# Antibody variants against malonate decarboxylase acyl carrier protein

The target is malonate decarboxylase acyl carrier protein: MALTELEFEFKTENPKTITSDWTHAGVLGSGDMEVLMRPCENGGIASIKIKTKVHGFDEVWKNVLERFVQTQRLGNIVIEINDNAATPPVVVRRLQQALENAE

The starting antibody Fv, with heavy (HC) and light (LC) chains each numbered sequentially: VH: QVQLQQSGPRLVRPSQTLSLTCAISGDSITNTVAVWNWIRQSPSRGLEWLGYTLYFSSWKNDYAVSVKSRITVNPDTSRNQFTLQLNSVTPEDTALYYCARFIIDTKKEYWGQGTLVTVSS VL: QSALTQPASVSGSPGQSITISCTGTSSNPENMKRVSWYQQHPDKAPKVLLYYVNKRASGVSSRFSGSKSGNTASLTISGLQAEDQADYHCSSGISGSRRVFGGGTKLTVL

Computed backbone of the complex, before any changes:
Amino acid sequence: MALTELEFEFKTENPKTITSDWTHAGVLGSGDMEVLMRPCENGGIASIKIKTKVHGFDEVWKNVLERFVQTQRLGNIVIEINDNAATPPVVVRRLQQALENAE
Amino acid sequence: QVQLQQSGPRLVRPSQTLSLTCAISGDSITNTVAVWNWIRQSPSRGLEWLGYTLYFSSWKNDYAVSVKSRITVNPDTSRNQFTLQLNSVTPEDTALYYCARFIIDTKKEYWGQGTLVTVSS
Amino acid sequence: QSALTQPASVSGSPGQSITISCTGTSSNPENMKRVSWYQQHPDKAPKVLLYYVNKRASGVSSRFSGSKSGNTASLTISGLQAEDQADYHCSSGISGSRRVFGGGTKLTVL
């Protein structure tokens, strides 16, 4: 079975990262996703990698993730997502939860 | 209850490869919230983190800069264990080697018993 | 050549408070937010006491506390007991996924 892999990089002004060394949220169940984040000194970039069983939604992923990154002003961070058909509200919720767990 | 059992040779000759194994019971090496680490300790340098392996959709590795050119940490899912491979050893690599499981969510740490490895002719 | 500097030794009497410092070699405040402290008795593996500067690991006595000021983190042990005699190590995350350790501090309880 081939998974779809997507990668995005975003930059924001005066970016911030998480204070923890790792943070995690979610589960890989139907309609959900798992998220792992870590800080990374990479020149202010929010680097996001997704593995998903669903293809054809590249622009949806980009739009949801870009807005999240800009709203949270994220940078110097690597975010990895395992997706099992999460909807945009679930994507945002799990990303928010991972940031909250980093506190 | 998680246990980490270390095994491997205790004497290695200079220029050869040091190989150590950490067998895991009570957890899976593919646990996505567990980071599987190697750390060593010597009187002259104290504790040194060497590297990790972690499974999150694929295997992730990172290594300390001081050993990055010589080190590999390899998972083995079929045996539920992970190995340290350190190439081209010198007497400076003589140390007490630990494997450790670091849990992302709870920050709990579980350390193996330690293996003293001497690098000598 | 540790990136984190600790005193080689410290001593105190039972009932006193002592403080062990851990100073980074650069002004990178992100690294010092991720300081952990470990206790190590002879012939035993290190045991984590504190993480993220001041959060106590499960089961760790409230006599152990941590703080940070600028580029220096501190471990404070109050009500010093004979069983606290051990080596103490600090560590910090760098680049998020990598770790460095201090050189260690031998605590002697007089």
């Amino acid at each position: 079975m081939a998974l779809t892999e997507l990668e995005f990089e975003f930059k924001t002004e005066n970016p911030k990262t998480i204070t923890s060394d790792w943070t995690h949220a979610g589960v890989l169940g139907s309609g959900d996703m798992e998220v792992l984040m870590r800080p990374c000194e990479n020149g202010g970039i929010a680097s996001i990698k997704i593995k998903t069983k669903v293809h054809g939604f590249d622009e949806v992923w980009k739009n949801v993730l870009e807005r999240f990154v800009q709203t949270q002003r994220l940078g110097n961070i690597v975010i990895e997502i395992n997706d099992n058909a999460a909807t945009p509200p679930v994507v945002v919720r799990r990303l928010q939860q991972a940031l909250e767990n980093a506190e | 209850q998680v246990q980490l059992q270390q095994s491997g040779p205790r004497l290695v000759r200079p220029s050869q490869t040091l190989s150590l194994t950490c067998a895991i019971s009570g957890d899976s090496i593919t646990n996505t919230v567990a980071v599987w680490n190697w750390i060593r300790q010597s009187p002259s340098r104290g504790l040194e983190w060497l590297g990790y392996t972690l499974y999150f959709s694929s295997w992730k590795n990172d290594y300390a800069v001081s050993v990055k050119s010589r080190i590999t940490v390899n998972p083995d899912t079929s045996r539920n264990q992970f190995t340290l491979q350190l190439n081209s050893v010198t007497p400076e690599d003589t140390a007490l080697y630990y494997c450790a499981r670091f849990i992302i969510d709870t920050k709990k740490e579980y350390w193996g018993q330690g293996t003293l490895v001497t690098v000598s002719s | 050549q540790s990136a984190l500097t600790q005193p080689a030794s410290v001593s105190g009497s039972p009932g006193q408070s002592i403080t062990i410092s851990c100073t980074g070699t650069s002004s990178n405040p992100e690294n010092m937010k991720r300081v952990s402290w470990y206790q190590q008795h002879p012939d035993k593996a290190p045991k984590v006491l504190l993480y993220y500067v001041n959060k106590r690991a499960s089961g760790v006595s409230s006599r152990f506390s941590g703080s940070k000021s600028g580029n220096t983190a501190s471990l404070t042990i109050s009500g010093l007991q004979a069983e606290d005699q051990a080596d103490y190590h600090c560590s910090s995350g760098i680049s998020g996924s990598r770790r460095v350790f201090g050189g260690g501090t031998k605590l002697t309880v007089l």

All structures here are computed, and the effect of each mutation is inferred from those predictions rather than measured.

## CDR-H2 and the light-chain loops

What does HC p.Ser57Gly + LC p.Asn31Tyr do to the starting design? HC Ser57, in CDR-H2, rests against target Lys51, hydrogen-bonds to it through the backbone and also bonds to target Asn82. LC Asn31, in CDR-L1, has no consistent partner.

The modelled interaction gets stronger, and this design becomes the incumbent, the best so far and the base for further mutations. HC Gly57 keeps only the backbone bond, while LC Tyr31 makes no lasting contact. The contacts do not explain the gain, and neither mutation can be credited alone.

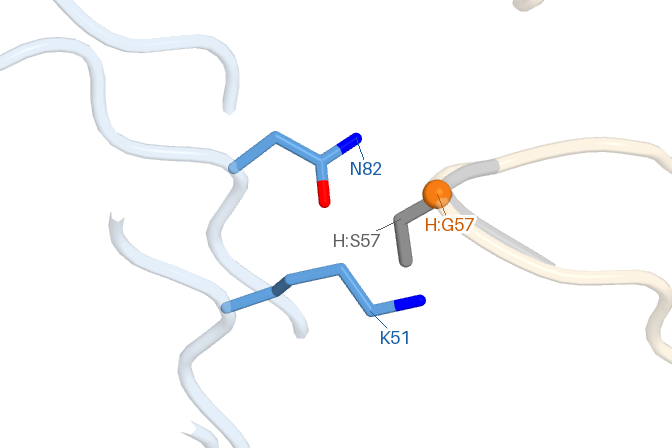
HC p.Ser57Gly beside target Lys51 and Asn82, with the old side chain in gray, the new in orange and target residues in blue. These views use one predicted model apiece and draw its polar contacts as dashes; the description keeps to bonds found in a majority of the models.

How does LC p.Gly96Asn fare? This CDR-L3 glycine only grazes target Asp21 and Pro39.

Predicted affinity decreases sharply, so the glycine stays. LC Asn96 finds no stable partner, and across the interface HC Phe56 loses contact with target Ile81. The asparagine may disturb the loop while offering nothing in return.

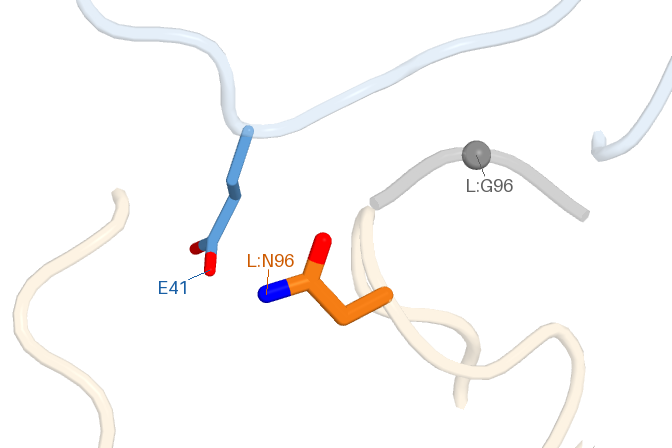
LC p.Gly96Asn, shown with target Glu41.

What follows from HC p.Phe56Leu + HC p.Ile104Asp? HC Phe56, in CDR-H2, lies across the target's strands at Glu34, Val35, Leu36, Glu80, Ile81 and Asn82. HC Ile104, in CDR-H3, sits against target Trp22 and Thr23.

The pair is computed to be strongly unfavorable and is dropped. The antibody can no longer be placed reliably on the target. Losing a flat aromatic surface and putting a charge against a tryptophan could each be costly, but this design cannot separate them.

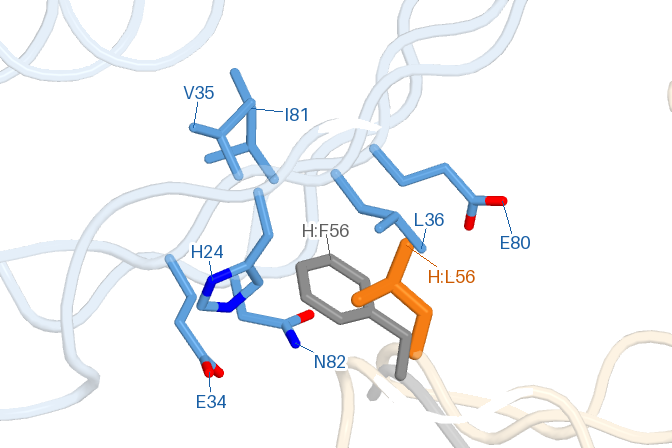
HC p.Phe56Leu overlaid on the earlier pose, among target His24, Glu34, Leu36, Glu80 and Asn82.

What about HC p.Phe56Asn on its own? Here a small polar amide replaces the ring that covers target Glu34 to Leu36 and Glu80 to Asn82.

The modelled interaction gets much weaker, leaving the incumbent in place. No dependable binding geometry emerges. Since nothing else is mutated, the result suggests that the close fit of the phenyl ring on these strands anchors the antibody.

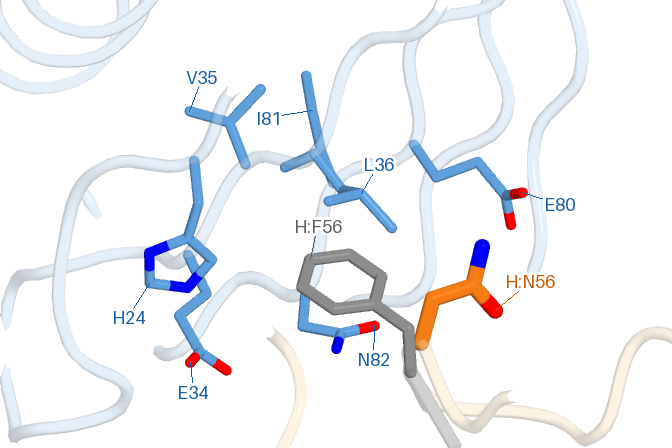
HC p.Phe56Asn superimposed on the earlier pose, with target His24, Glu34 to Leu36 and Glu80 to Asn82.

How does the same loop respond to HC p.Ser58Gln? The serine makes only glancing contact with target Lys51.

There is a large decrease in predicted affinity, and the mutation is set aside. The complex is too uncertain for new contacts to be read. One possibility is that the small serine supports the loop shape that presents HC Phe56, so that it matters despite touching so little.

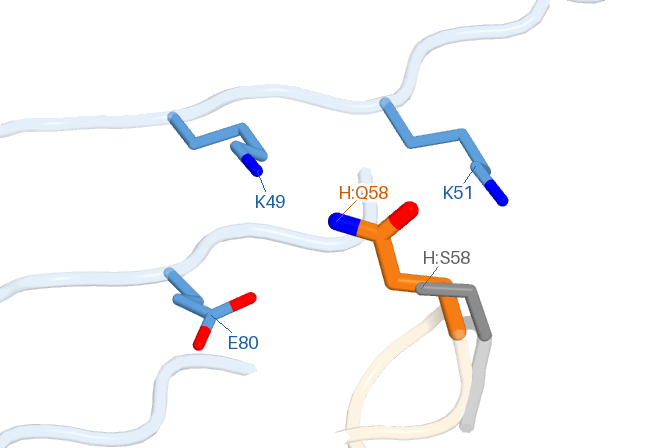
HC p.Ser58Gln overlaid on the earlier pose, near target Lys49, Lys51 and Glu80.

## Around target Trp22 and His24

What happens with LC p.Ser97Gly? This CDR-L3 serine leans on target Trp22.

Predicted affinity increases, making this design the incumbent. LC Gly97 hardly reaches the tryptophan, but its neighbor LC Gly96 gains a backbone-to-backbone hydrogen bond with target Asp21. Meanwhile HC Phe56 loses touch with target Ile81, and LC Arg34 gives up its bond to the backbone of target Ile18. Glycine's conformational freedom may let the loop's main chain settle better against the target.

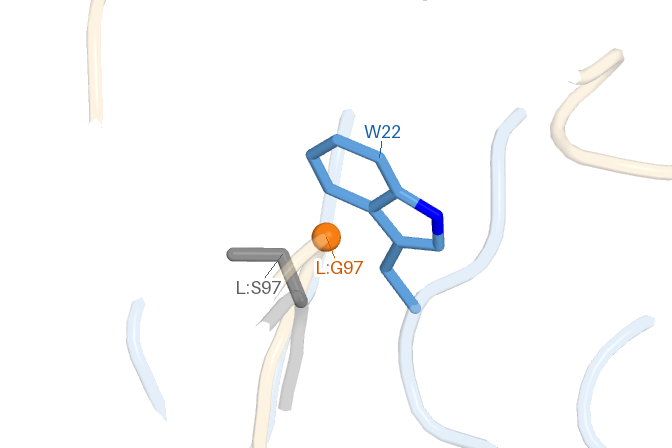
LC p.Ser97Gly next to target Trp22.

Does HC p.Asp105Glu make a difference? The CDR-H3 aspartate lies against target His24 and hydrogen-bonds to its backbone.

The modelled interaction is essentially unchanged, and the incumbent stands. HC Glu105 still touches target His24, now bonding to its side chain, and LC Asn28 gains a bond to target Glu41. The longer acid appears to trade one hydrogen bond for another of similar worth.

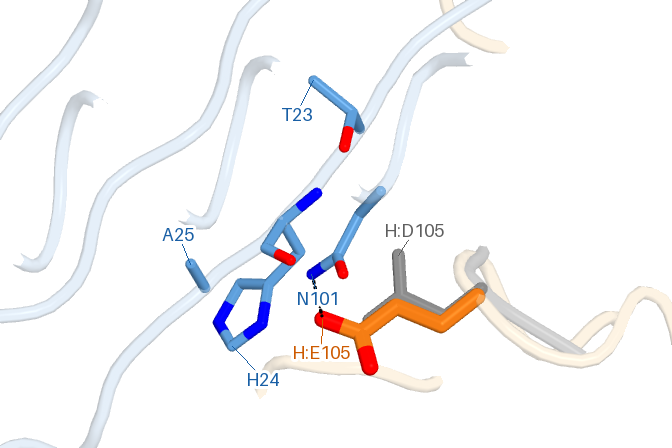
HC p.Asp105Glu with target Thr23, His24, Ala25 and Asn101.

What is the effect of HC p.Ile104Trp next door? The isoleucine's branched side chain meets target Trp22 and Thr23.

This mutation is computed to be highly unfavorable and is not kept. HC Trp104 reaches target Trp22, His24 and Leu36, but HC Thr32 no longer rests on target Glu34, and both LC Tyr52 and LC Gly96 lose their hydrogen bonds with target Asp21. The bulky ring probably makes room for itself at the expense of the surrounding fit.

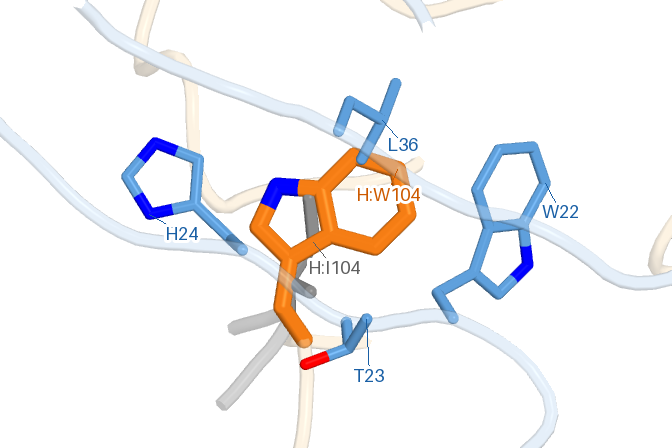
HC p.Ile104Trp among target Trp22, Thr23, His24 and Leu36.

## The light chain beside target Asp21 and Pro39

What does LC p.Ser95Glu bring to CDR-L3? The serine hydrogen-bonds to the backbone of target Pro39.

Predicted affinity stays about level, so the serine is retained. LC Glu95 touches target Cys40 and bonds to the backbone of target Glu41, but also sits near that residue's negative charge. Other light-chain contacts form at target Thr19 and Asp21, while HC Val35 leaves target Trp22. The gains and penalties plausibly cancel.

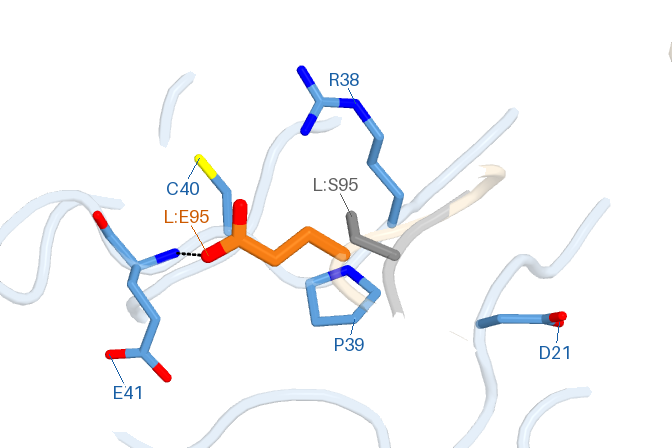
LC p.Ser95Glu beside target Asp21 and Arg38 to Glu41.

How does LC p.Tyr52Asn compare with the incumbent? This CDR-L2 tyrosine covers target Ser20 and hydrogen-bonds to target Asp21.

The change is computed to be roughly neutral and is not carried forward. LC Asn52 merely brushes target Thr19 and Ser20. The bond from LC Gly96 to target Asp21 goes, as does the packing of HC Thr32 on target Glu34. However, HC Lys107 and LC Arg34 gain bonds to the target backbone at Trp22 and Ile18, respectively, which may compensate.

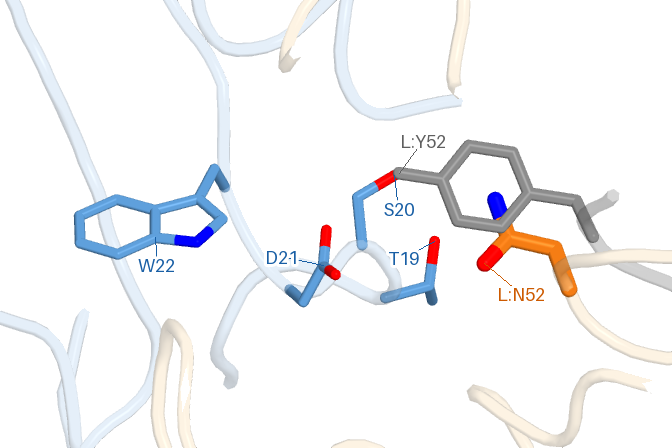
LC p.Tyr52Asn with target Thr19, Ser20, Asp21 and Trp22.

What comes of LC p.Ser95Tyr + LC p.Gly96Tyr? Both original residues hydrogen-bond to the target's backbone, the serine at Pro39 and the glycine at Asp21.

The modelled interaction gets far weaker, and the incumbent remains. LC Tyr95 has no regular partner, and LC Tyr96 only skims target Pro39 and Cys40. Target Asp21 also loses its salt bridge with HC Lys107 and its contacts with LC Arg34 and LC Tyr52. Adjacent large rings may displace this polar network, though the share of each is unknown.

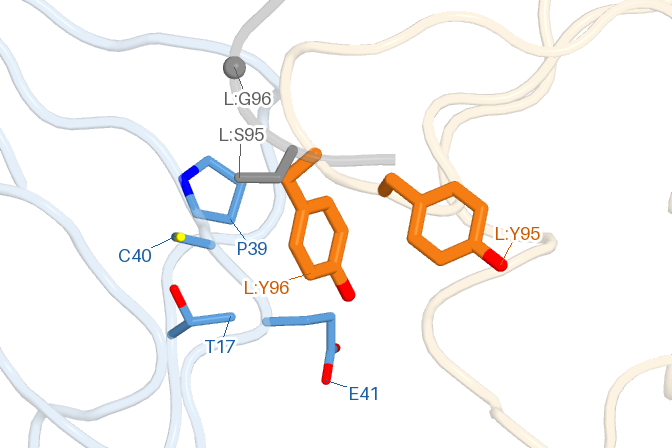
LC p.Ser95Tyr + LC p.Gly96Tyr near target Thr17, Pro39, Cys40 and Glu41.

And LC p.Gly93Asp + LC p.Ser95Gly? In CDR-L3, Gly93 lies just within reach of target Asp21, while Ser95 bonds to the backbone of target Pro39.

Predicted affinity decreases, and neither mutation is adopted. LC Asp93 presses against target Asp21, bringing like charges together. LC Gly95 lacks the serine's bond, and HC Val35 slips off target Trp22. Repulsion is a likely contributor, but its effect cannot be separated from the loss of the serine.

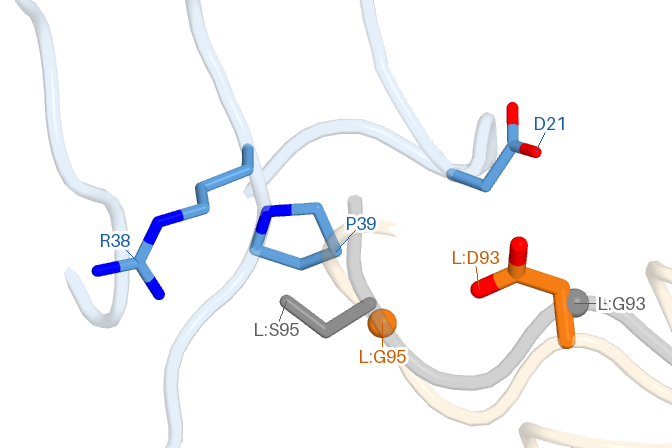
LC p.Gly93Asp + LC p.Ser95Gly with target Asp21, Arg38 and Pro39.

## The heavy chain on the target's strands

What does an added hydroxyl, HC p.Phe56Tyr, do? In the incumbent, the phenylalanine contacts target His24, Glu34, Val35, Leu36, Glu80 and Asn82.

Predicted affinity decreases steeply, so phenylalanine stays. HC Tyr56 keeps most of those neighbors and hydrogen-bonds to the backbone of target Val35. The light chain gains some contacts, while HC Thr32 stops packing against target Glu34. These shifts do not account for so large a loss, though burying the hydroxyl may cost more than its bond returns.

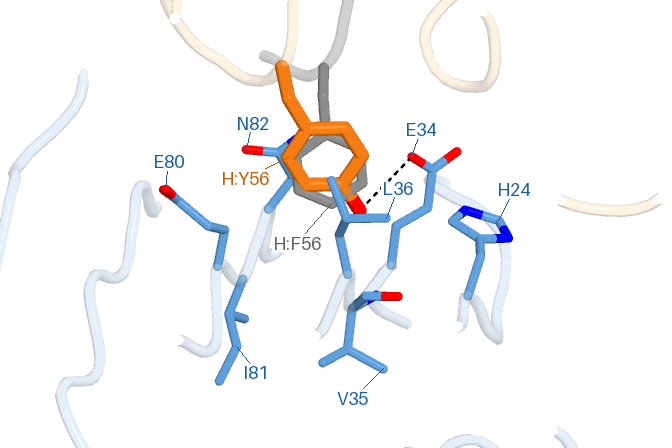
HC p.Phe56Tyr among target His24, Glu34 to Leu36 and Glu80 to Asn82.

How does HC p.Phe56Ser + HC p.Asp105Leu turn out? The phenylalanine spans the same strand surface, and the aspartate touches target His24 and bonds to its backbone.

Together they are computed to be very unfavorable, and both are discarded. The prediction yields no trustworthy arrangement of the complex. Given the earlier single mutations at HC Phe56, losing the ring could be enough, so little can be concluded about the leucine.

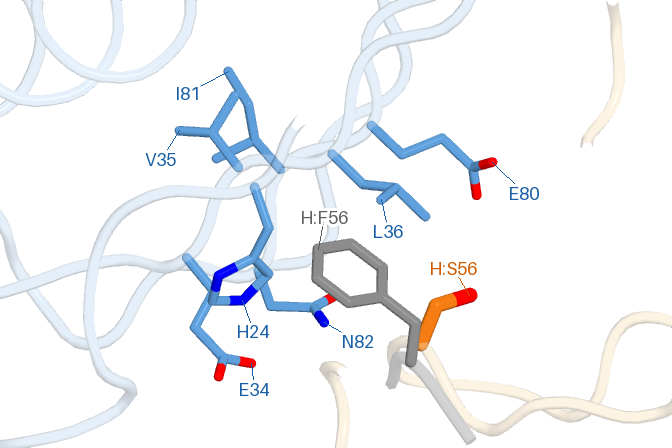
HC p.Phe56Ser overlaid on the earlier pose, with target His24, Glu34, Leu36, Glu80 and Asn82.

## The light-chain edge

What results from LC p.Gly96Lys? In the incumbent, this glycine shares a backbone-to-backbone hydrogen bond with target Asp21.

The modelled interaction gets stronger, and this design takes over as incumbent. LC Lys96 bonds instead to the backbone of target Pro39, replacing LC Ser95 there, and rests on target Cys40. LC Asn28 and LC Tyr31 gain bonds to target Glu41, and HC Phe56 regains target Ile81. No salt bridge to the lysine appears, so the benefit may come from a reseated loop. Asparagine and tyrosine made no comparable contacts here, although each had different neighbors in the loop.

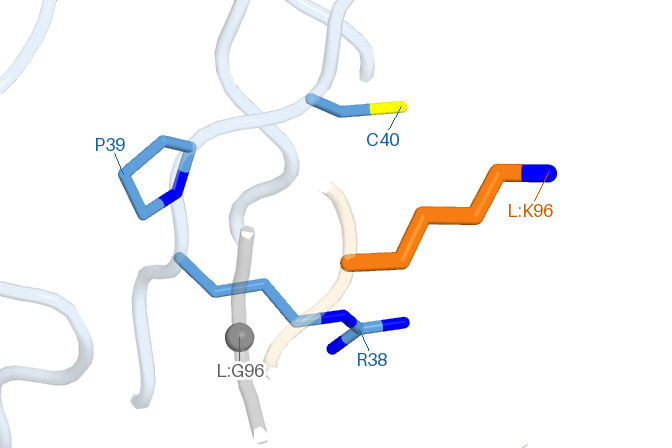
LC p.Gly96Lys beside target Arg38, Pro39 and Cys40.

Where does LC p.Lys55Ser lead? This CDR-L2 lysine has only marginal contact with target Glu103.

Predicted affinity hardly moves, and the incumbent is kept. LC Ser55 makes no persistent contact, which suggests that this peripheral pairing of charges contributes little.

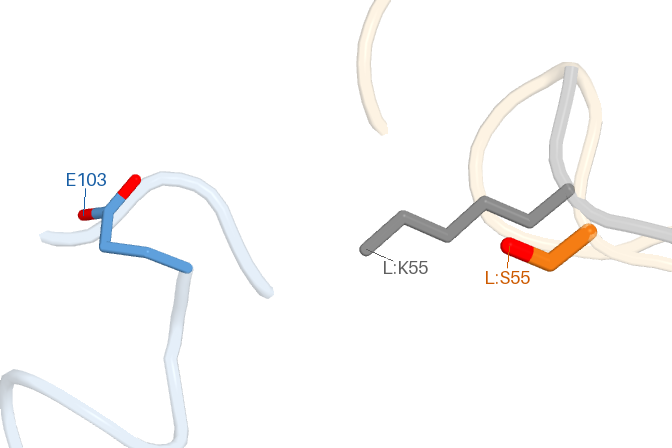
LC p.Lys55Ser with target Glu103.

## The whole interface

The best design overall carries HC p.Ser57Gly + LC p.Asn31Tyr + LC p.Gly96Lys + LC p.Ser97Gly, and its modelled interaction is far stronger than that of the start: VH: QVQLQQSGPRLVRPSQTLSLTCAISGDSITNTVAVWNWIRQSPSRGLEWLGYTLYFGSWKNDYAVSVKSRITVNPDTSRNQFTLQLNSVTPEDTALYYCARFIIDTKKEYWGQGTLVTVSS VL: QSALTQPASVSGSPGQSITISCTGTSSNPEYMKRVSWYQQHPDKAPKVLLYYVNKRASGVSSRFSGSKSGNTASLTISGLQAEDQADYHCSSGISKGRRVFGGGTKLTVL

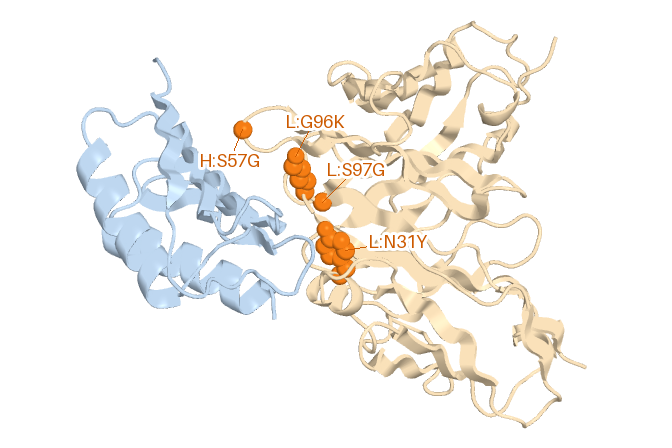
The final complex, with the target in pale blue, the antibody in pale orange and side chains that differ from the start as orange spheres.

What does this target want from a binder? The predictions favor phenylalanine at HC 56, lying on the strands around target Leu36 and Ile81, and a compact hydrophobic residue such as HC Ile104 against target Trp22, alongside HC Val35, Tyr52 and Leu54. The favored design meets the target's acids with positive charges: HC Lys107 and LC Arg99 at Asp21, and HC Lys60 at Glu80.

In CDR-L3, the predictions prefer glycine at LC 97 and lysine at LC 96, with the loop hydrogen-bonded to the target's backbone. HC Gly57 and LC Tyr31 are supported only as a pair. HC 105 and LC 52, 55 and 95 each tolerate a substitution without computed gain.

The predictions argue against replacing HC Phe56, even with tyrosine, and against tryptophan at HC 104, glutamine at HC 58, asparagine at LC 96 and paired tyrosines at LC 95 and 96. An acid facing target Asp21 is probably also best avoided.